The target is a putative quinol monooxygenase from Pseudomonas.

Target sequence: MNSTHLTVIRAQSDCAERLGVRLHDLLAPARAQAGCLGFEIRQAADDPMAWWLSGTWGSPGAMQQYFAAPWLQRVLDQALAEGLIGSLACPEQAA

Starting minibinder sequence: SYEEALARLVAEAREEFEEQMDEAVEEVREYLREQGYSEEEVEEVAEALKATYYFIFSVLIKRRLYALEEEYEEEEQ

Here is the predicted structure of the unmutated complex.
């Protein structure tokens, strides 16, 4: 059963570009992880402060492992330490 | 104390978060059962959904802890 997710991360004032650079560090490891069918990072067209992270995984277990991955935590910890994150959306998941 | 403020902040945030998570996860379980998935499939999806919520919680709680640190530092100045 394929599993999908969407995470919306909003940058702090004047930090949209820097946040985007940090988040793009996720592309290679996410796309290389077992079970990844697709992973995208997009800046919202009508809100440059908002970054959308979306992934499609071959199973719920693969998606679960992505969210627990140490490299994911490290990238977000760095963004937090740099003061880049203003808020997060907690969107509902689609199966 | 600073440690007491941290403990209270985490406890309050965790309680609110888990309440929201449990409601959302149960709605998904009910939906999947209605669609005919087995209990094993339902719980596999539920656990993956919980992982999404705990990921978001980890970021939100760290953001709040930075704000509390700033308040503590202001009081010492």
């Amino acid at each position: 059963m394929n599993s999908t997710h969407l995470t919306v991360i909003r940058a702090q004032s004047d930090c949209a570009e820097r946040l985007g650079v940090r988040l793009h560090d996720l592309l290679a490891p996410a796309r290389a992880q077992a079970g990844c069918l697709g992973f995208e990072i997009r800046q919202a067209a009508d809100d440059p402060m908002a970054w959308w992270l979306s992934g499609t995984w071959g199973s719920p277990g693969a998606m679960q492992q992505y969210f627990a991955a140490p490299w994911l935590q490290r990238v977000l910890d760095q963004a937090l330490a740099e003061g880049l994150i203003g808020s997060l959306a907690c969107p509902e998941q689609a199966a | 104390s600073y440690e007491e403020a941290l403990a209270r902040l985490v406890a309050e945030a965790r309680e609110e978060f888990e309440e929201q998570m449990d409601e959302a996860v149960e709605e998904v379980r009910e939906y999947l059962r209605e669609q005919g998935y087995s209990e094993e499939e339902v719980e596999e999806v539920a656990e993956a959904l919980k992982a999404t919520y705990y990921f978001i919680f980890s970021v939100l709680i760290k953001r709040r802890l930075y704000a509390l640190e700033e308040e503590y530092e202001e009081e010492e100045q």

All structures here are computer models, and the effects on binding are predicted from their interfaces rather than measured.

## Trial 1: Gln20Arg

Gln20Arg ranks far lower than the starting design, which remains the parent sequence, the one that receives the next mutation. Gln20 lies in the binder's first helix and has no steady contact with the target. With arginine there, the binder cannot be placed reliably, a result the contacts do not explain.

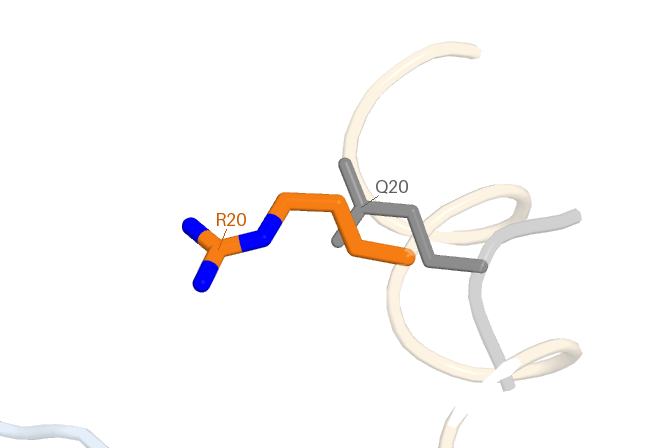
Gln20Arg, with the old side chain in gray and the new in orange; target residues, blue in close-ups, are too distant to appear. In every panel, a dashed line is a polar contact in that particular model; some don't hold up in repeat predictions, and the text doesn't count them.

## Trial 2: Arg63Leu

With Arg63Leu, computed binding goes up. Arg63, in the binder's second helix, rests against target Leu80 and hydrogen-bonds to the backbone of target Ile85. Leucine gives up that bond and packs against both residues, suggesting that a compact nonpolar side chain suits this patch. Elsewhere, binder Ser58 gains a hydrogen bond to target Gln73, while binder Thr52 loses one to target Gln93. Leu63 enters the parent sequence.

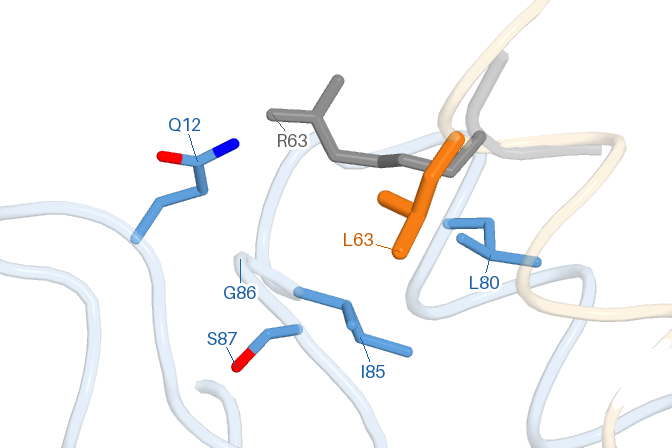
Arg63Leu beside target Leu80, Ile85, Gly86 and Ser87.

## Trial 3: Leu63Met

Leu63Met ranks lower than the parent sequence. Methionine keeps the contact with target Leu80 but loses Ile85. Both side chains are hydrophobic, so the difference probably lies in shape: branched leucine may span the two target residues better than a slender, flexible chain. Leucine stays.

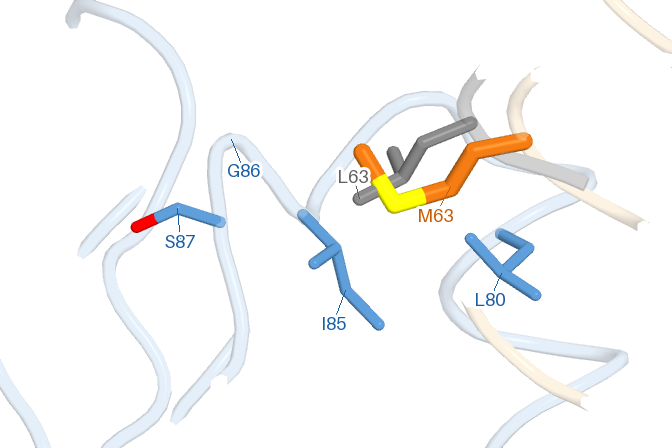
Leu63Met with target Leu80 and Ile85.

## Trial 4: Ala51Ser

Computed binding goes down sharply with Ala51Ser, and the mutation is dropped. Ala51, in the binder's second helix, sits against target Gln64, whereas the serine variant has no dependable placement. Serine adds only a hydroxyl, but that group may be costly to bury without a hydrogen-bond partner.

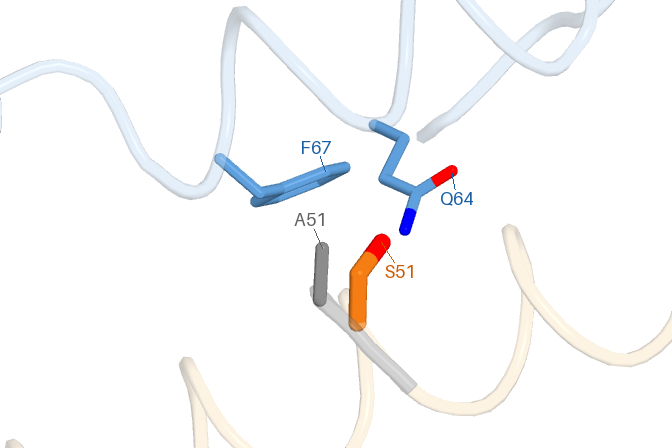
Ala51Ser near target Gln64 and Phe67.

## Trial 5: Leu63Phe

Leu63Phe ranks far lower. Leucine lies against target Leu80 and Ile85, but the modelled complex with phenylalanine is too uncertain for contacts to be read. A broad, rigid ring may fit this patch poorly despite being hydrophobic. The parent sequence is unchanged.

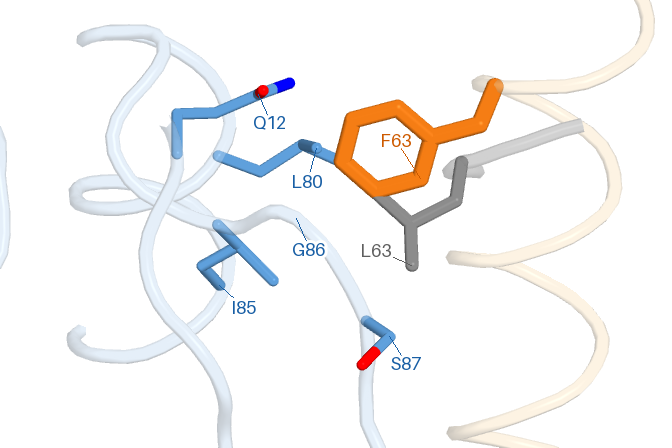
Leu63Phe with target Gln12, Leu80 and Ile85.

## Trial 6: Val59Glu

Val59Glu sends computed binding far down. In the binder's second helix, Val59 nestles against target Leu80 and Leu88. The variant has no trustworthy binding arrangement, plausibly because a carboxylate would have to shed water beside two leucines that cannot compensate its charge. Valine is kept.

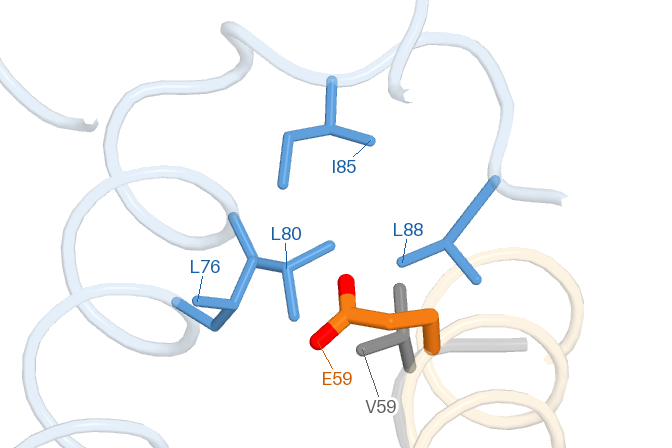
Val59Glu laid onto the parent's pose, among target Leu76, Leu80, Ile85 and Leu88.

## Trial 7: Val45Ser

The Val45Ser variant ranks much lower and is set aside. Val45, earlier in the binder's second helix, packs against target Pro60. Serine only grazes target Met1 and Pro60, and binder Phe55 also loses contact with target Leu88. The smaller, polar side chain seems to offer too little nonpolar surface to the proline ring.

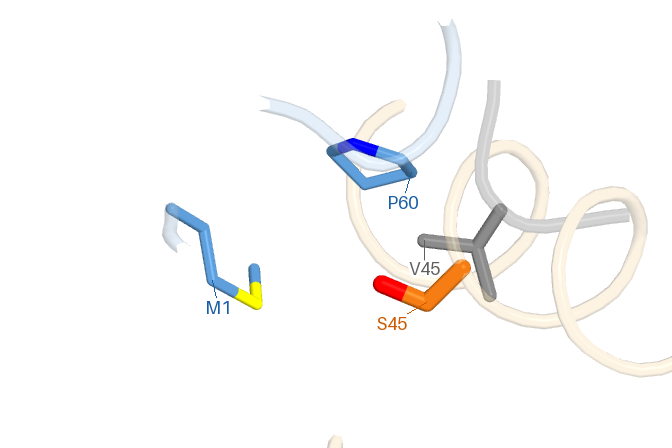
Val45Ser next to target Met1 and Pro60.

## Trial 8: Lys62Met

With Lys62Met, computed binding goes down steeply. Binder Lys62 does two jobs from the second helix, forming a salt bridge with target Asp77 and leaning on target Leu80. The variant's position on the target is unresolved. Methionine has a similar reach but no charge, so the missing salt bridge is the likely cause. Lysine remains.

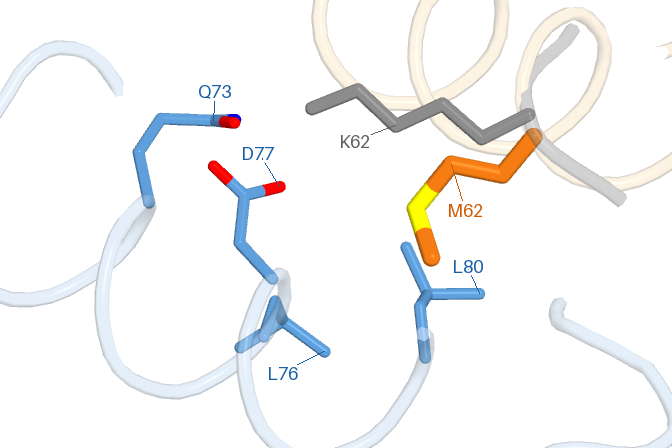
Lys62Met overlaid on the parent's pose, with target Gln73, Leu76, Asp77 and Leu80.

## Trial 9: Phe55Pro

Phe55Pro ranks far below the parent sequence and is discarded. Binder Phe55 touches a hydrophobic cluster of target Phe67, Leu72, Leu76 and Leu88; with proline, no reliable complex emerges. Proline removes the aromatic ring and also lacks the backbone amide hydrogen that a helix uses, so lost packing and a distorted second helix could both contribute.

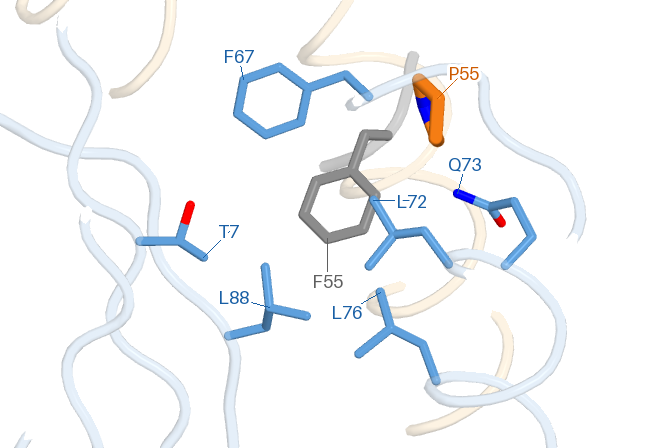
Phe55Pro facing target Phe67, Leu72, Leu76 and Leu88.

## Trial 10: Gln20Arg

Gln20Arg, now made alongside Leu63, ranks higher and joins the parent sequence. Neither glutamine nor arginine at this first-helix position holds a steady contact with the target, so the interface offers no explanation. The same mutation ranks far lower in trial 1. The reversal may reflect the different background or variability in the prediction.

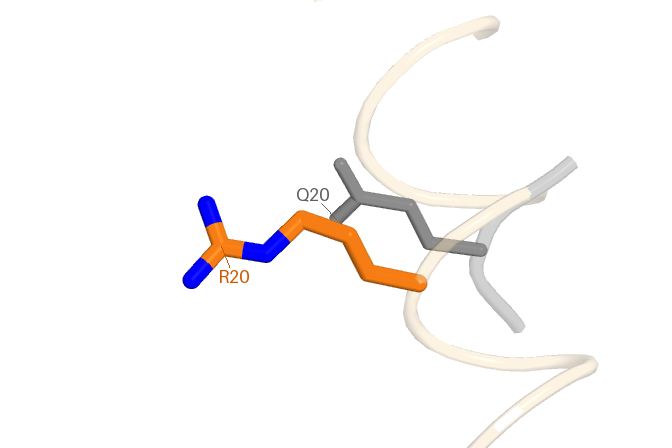
Gln20Arg, with no target residue near enough to draw.

## Trial 11: Ile56Glu

Computed binding goes down with Ile56Glu. Ile56, in the binder's second helix, contacts target Leu88 and Cys90. Glutamate keeps only Leu88, although binder Phe55 picks up the contact with target Cys90. A charged group is probably a poor match for this nonpolar surface, and isoleucine is retained.

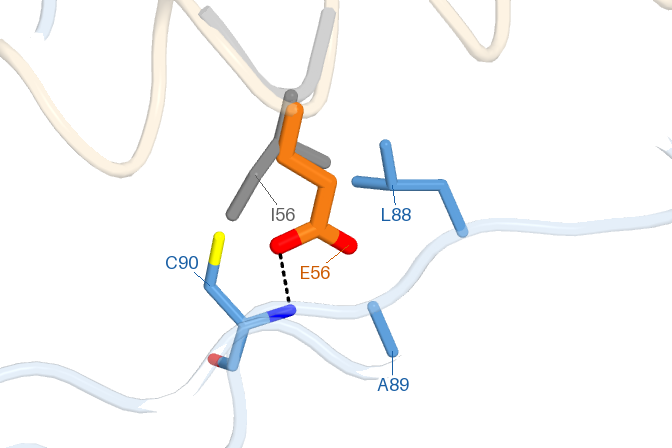
Ile56Glu alongside target Leu88, Ala89 and Cys90.

## Trial 12: Glu47Tyr

Glu47Tyr ranks far lower and is not carried forward. At this position in the binder's second helix, glutamate and tyrosine alike merely brush target Gln64, leaving the drop unexplained by contacts. Losing a charged, helix-friendly residue might affect the binder itself.

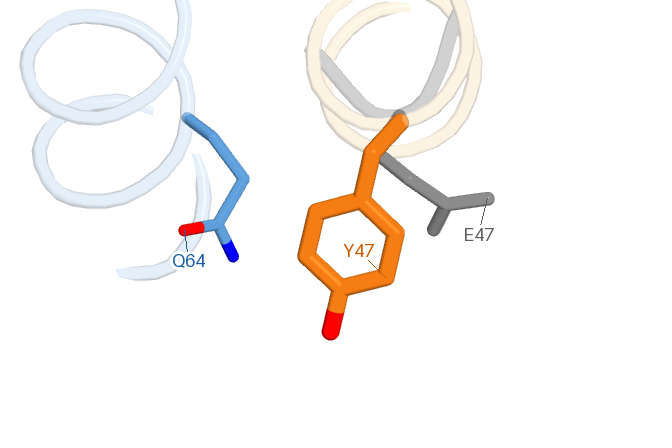
Glu47Tyr near target Gln64.

## Trial 13: Leu63Tyr

Leu63Tyr takes computed binding down by a large margin. Where leucine meets target Leu80 and Ile85, tyrosine leaves the binder without a convincing placement. Phenylalanine fares similarly, which points to the ring they share more than to tyrosine's hydroxyl. The parent sequence keeps leucine.

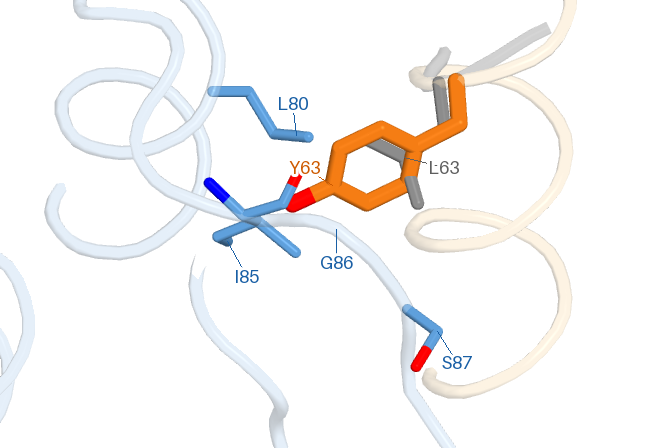
Leu63Tyr superimposed on the parent's pose, beside target Leu80 and Ile85.

## Trial 14: Thr52Met

Thr52Met ranks higher. In the parent's second helix, Thr52 packs only against target Phe67. Methionine keeps that contact and extends to target Cys90 and Gln93. In addition, binder Ala48 now meets target Met63, and binder Val59 meets target Leu76. The longer, flexible side chain appears to fill space that threonine cannot reach, perhaps seating the helix more snugly. Met52 is carried forward with Arg20 and Leu63.

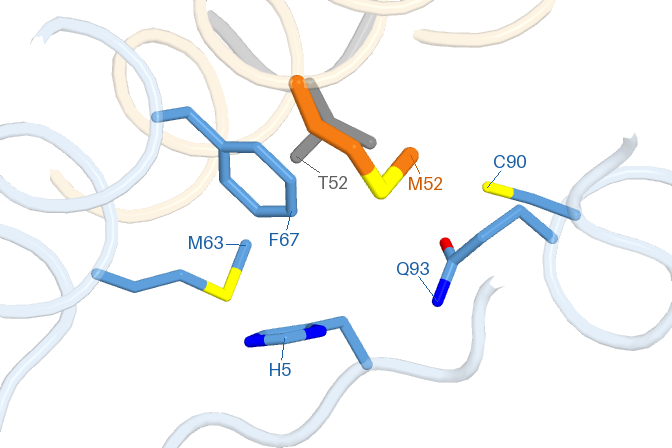
Thr52Met among target His5, Met63, Phe67, Cys90 and Gln93.

## Trial 15: Val45Asn

For Val45Asn, computed binding goes down. Binder Val45 touches target Met1 and Pro60 in this parent sequence, while asparagine holds only Pro60. Binder Ala48 also loses target Gln64, though binder Leu60 gains target Leu88. As with serine, a polar group seems ill suited to these nonpolar neighbors, and valine stays.

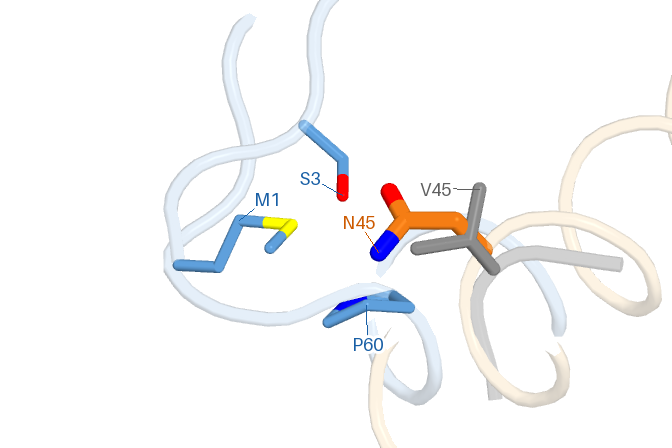
Val45Asn with target Met1, Ser3 and Pro60.

## Trial 16: Ala48Arg

Ala48Arg ranks much lower, so alanine is kept. In the binder's second helix, Ala48 tucks against target Pro60, Met63 and Gln64. The arginine variant cannot be positioned with confidence. A space that closely fits a methyl group probably has no room for a long, charged side chain.

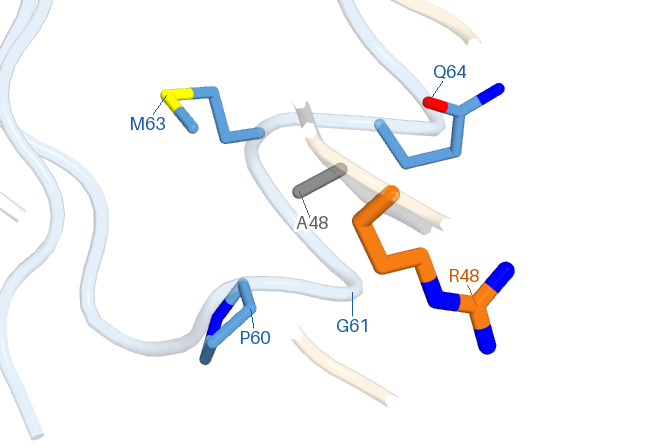
Ala48Arg opposite target Pro60, Gly61, Met63 and Gln64.

## Trial 17: Tyr37Met

Tyr37Met leaves computed binding about the same. From this binder loop, either side chain rests on target Met1. Binder Tyr66 gains a contact with target Ala81, while binder Val45 loses its own with target Met1. The aromatic ring seems dispensable here, but with no clear gain the parent sequence retains tyrosine.

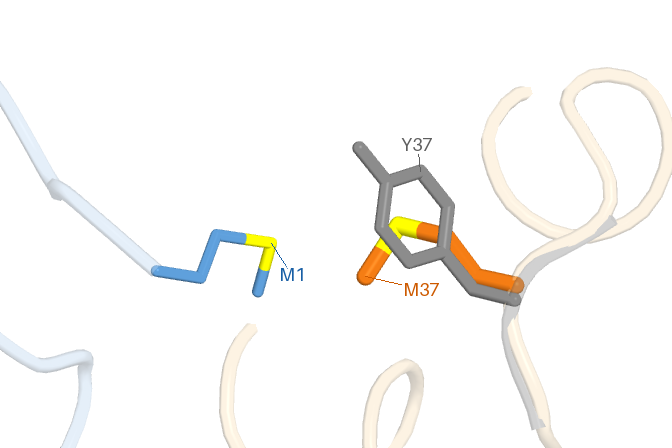
Tyr37Met beside target Met1.

## Trial 18: Val45Trp

Val45Trp ranks lower and is not adopted. Tryptophan preserves valine's contacts with target Met1 and Pro60 and adds target Ser3 and Ser59, while binder Met52 gains target Met63. Touching more residues need not mean fitting better: the added neighbors of the ring are polar, and its bulk may be awkward to accommodate.

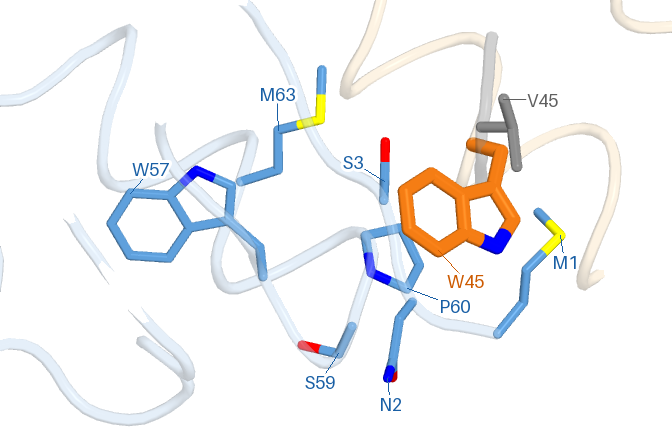
Val45Trp with target Met1, Ser3, Ser59, Pro60 and Met63.

## Trial 19: Leu63Phe

With Leu63Phe, now in the presence of Arg20 and Met52, computed binding again goes far down. This time the contacts can be read. The ring touches target Leu80 and Ile85, as leucine does, and adds target Gly86, but binder Tyr66 loses its packing against target Leu80. The larger side chain may gain its extra contact at a neighbor's expense. Leucine stays.

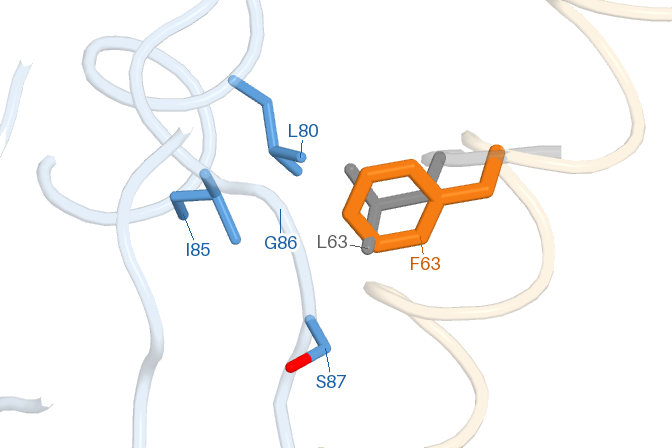
Leu63Phe against target Leu80, Ile85, Gly86 and Ser87.

## The final design and what the target favors

The best design carries Gln20Arg + Thr52Met + Arg63Leu. It ranks far higher than the start, and its interface is predicted with confidence.

Final sequence: SYEEALARLVAEAREEFEERMDEAVEEVREYLREQGYSEEEVEEVAEALKAMYYFIFSVLIKLRLYALEEEYEEEEQ

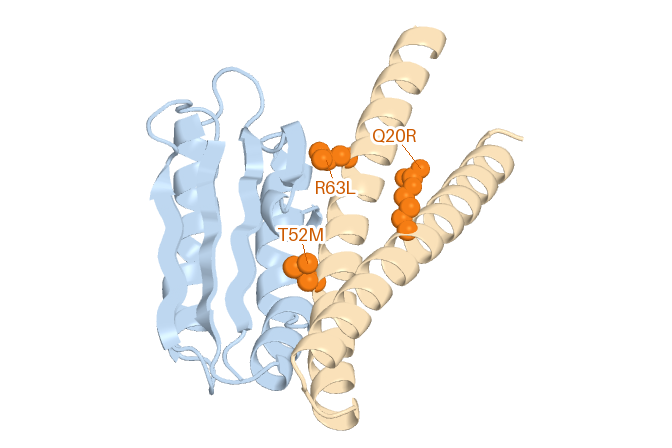
The whole final complex, with the target in pale blue, the binder in pale orange and the side chains of Gln20Arg + Thr52Met + Arg63Leu as orange spheres.

The predictions favor a binder whose second helix presents a largely hydrophobic face. At its center, flexible Met52 reaches target Phe67, Cys90 and Gln93, and aromatic Phe55 meets target Phe67, Leu72 and Leu76. Branched aliphatic side chains continue that face: Ile56 on target Leu88 and Cys90, Val59 on target Leu76, Leu80 and Leu88, and Leu63 on target Leu80 and Ile85. Toward target Pro60 and Gln64, the preferred binder residues among those tried are small and nonpolar, with valine at 45 and alanine at 48 and 51.

Polar contacts border this face. Binder Lys62 pairs with target Asp77, and its positive charge appears worth keeping. Binder Ser58 hydrogen-bonds to target Gln73, though no mutation tests it. The binder's loop position 37 accepts tyrosine or methionine. Its Glu47 and, in the Leu63 background, Arg20 are favored for reasons the contacts do not reveal.

The predictions argue against acidic residues at binder positions 56 and 59, polar ones at 45 and 51, tryptophan at 45, arginine at 48, proline at 55, and methionine or especially an aromatic ring at 63.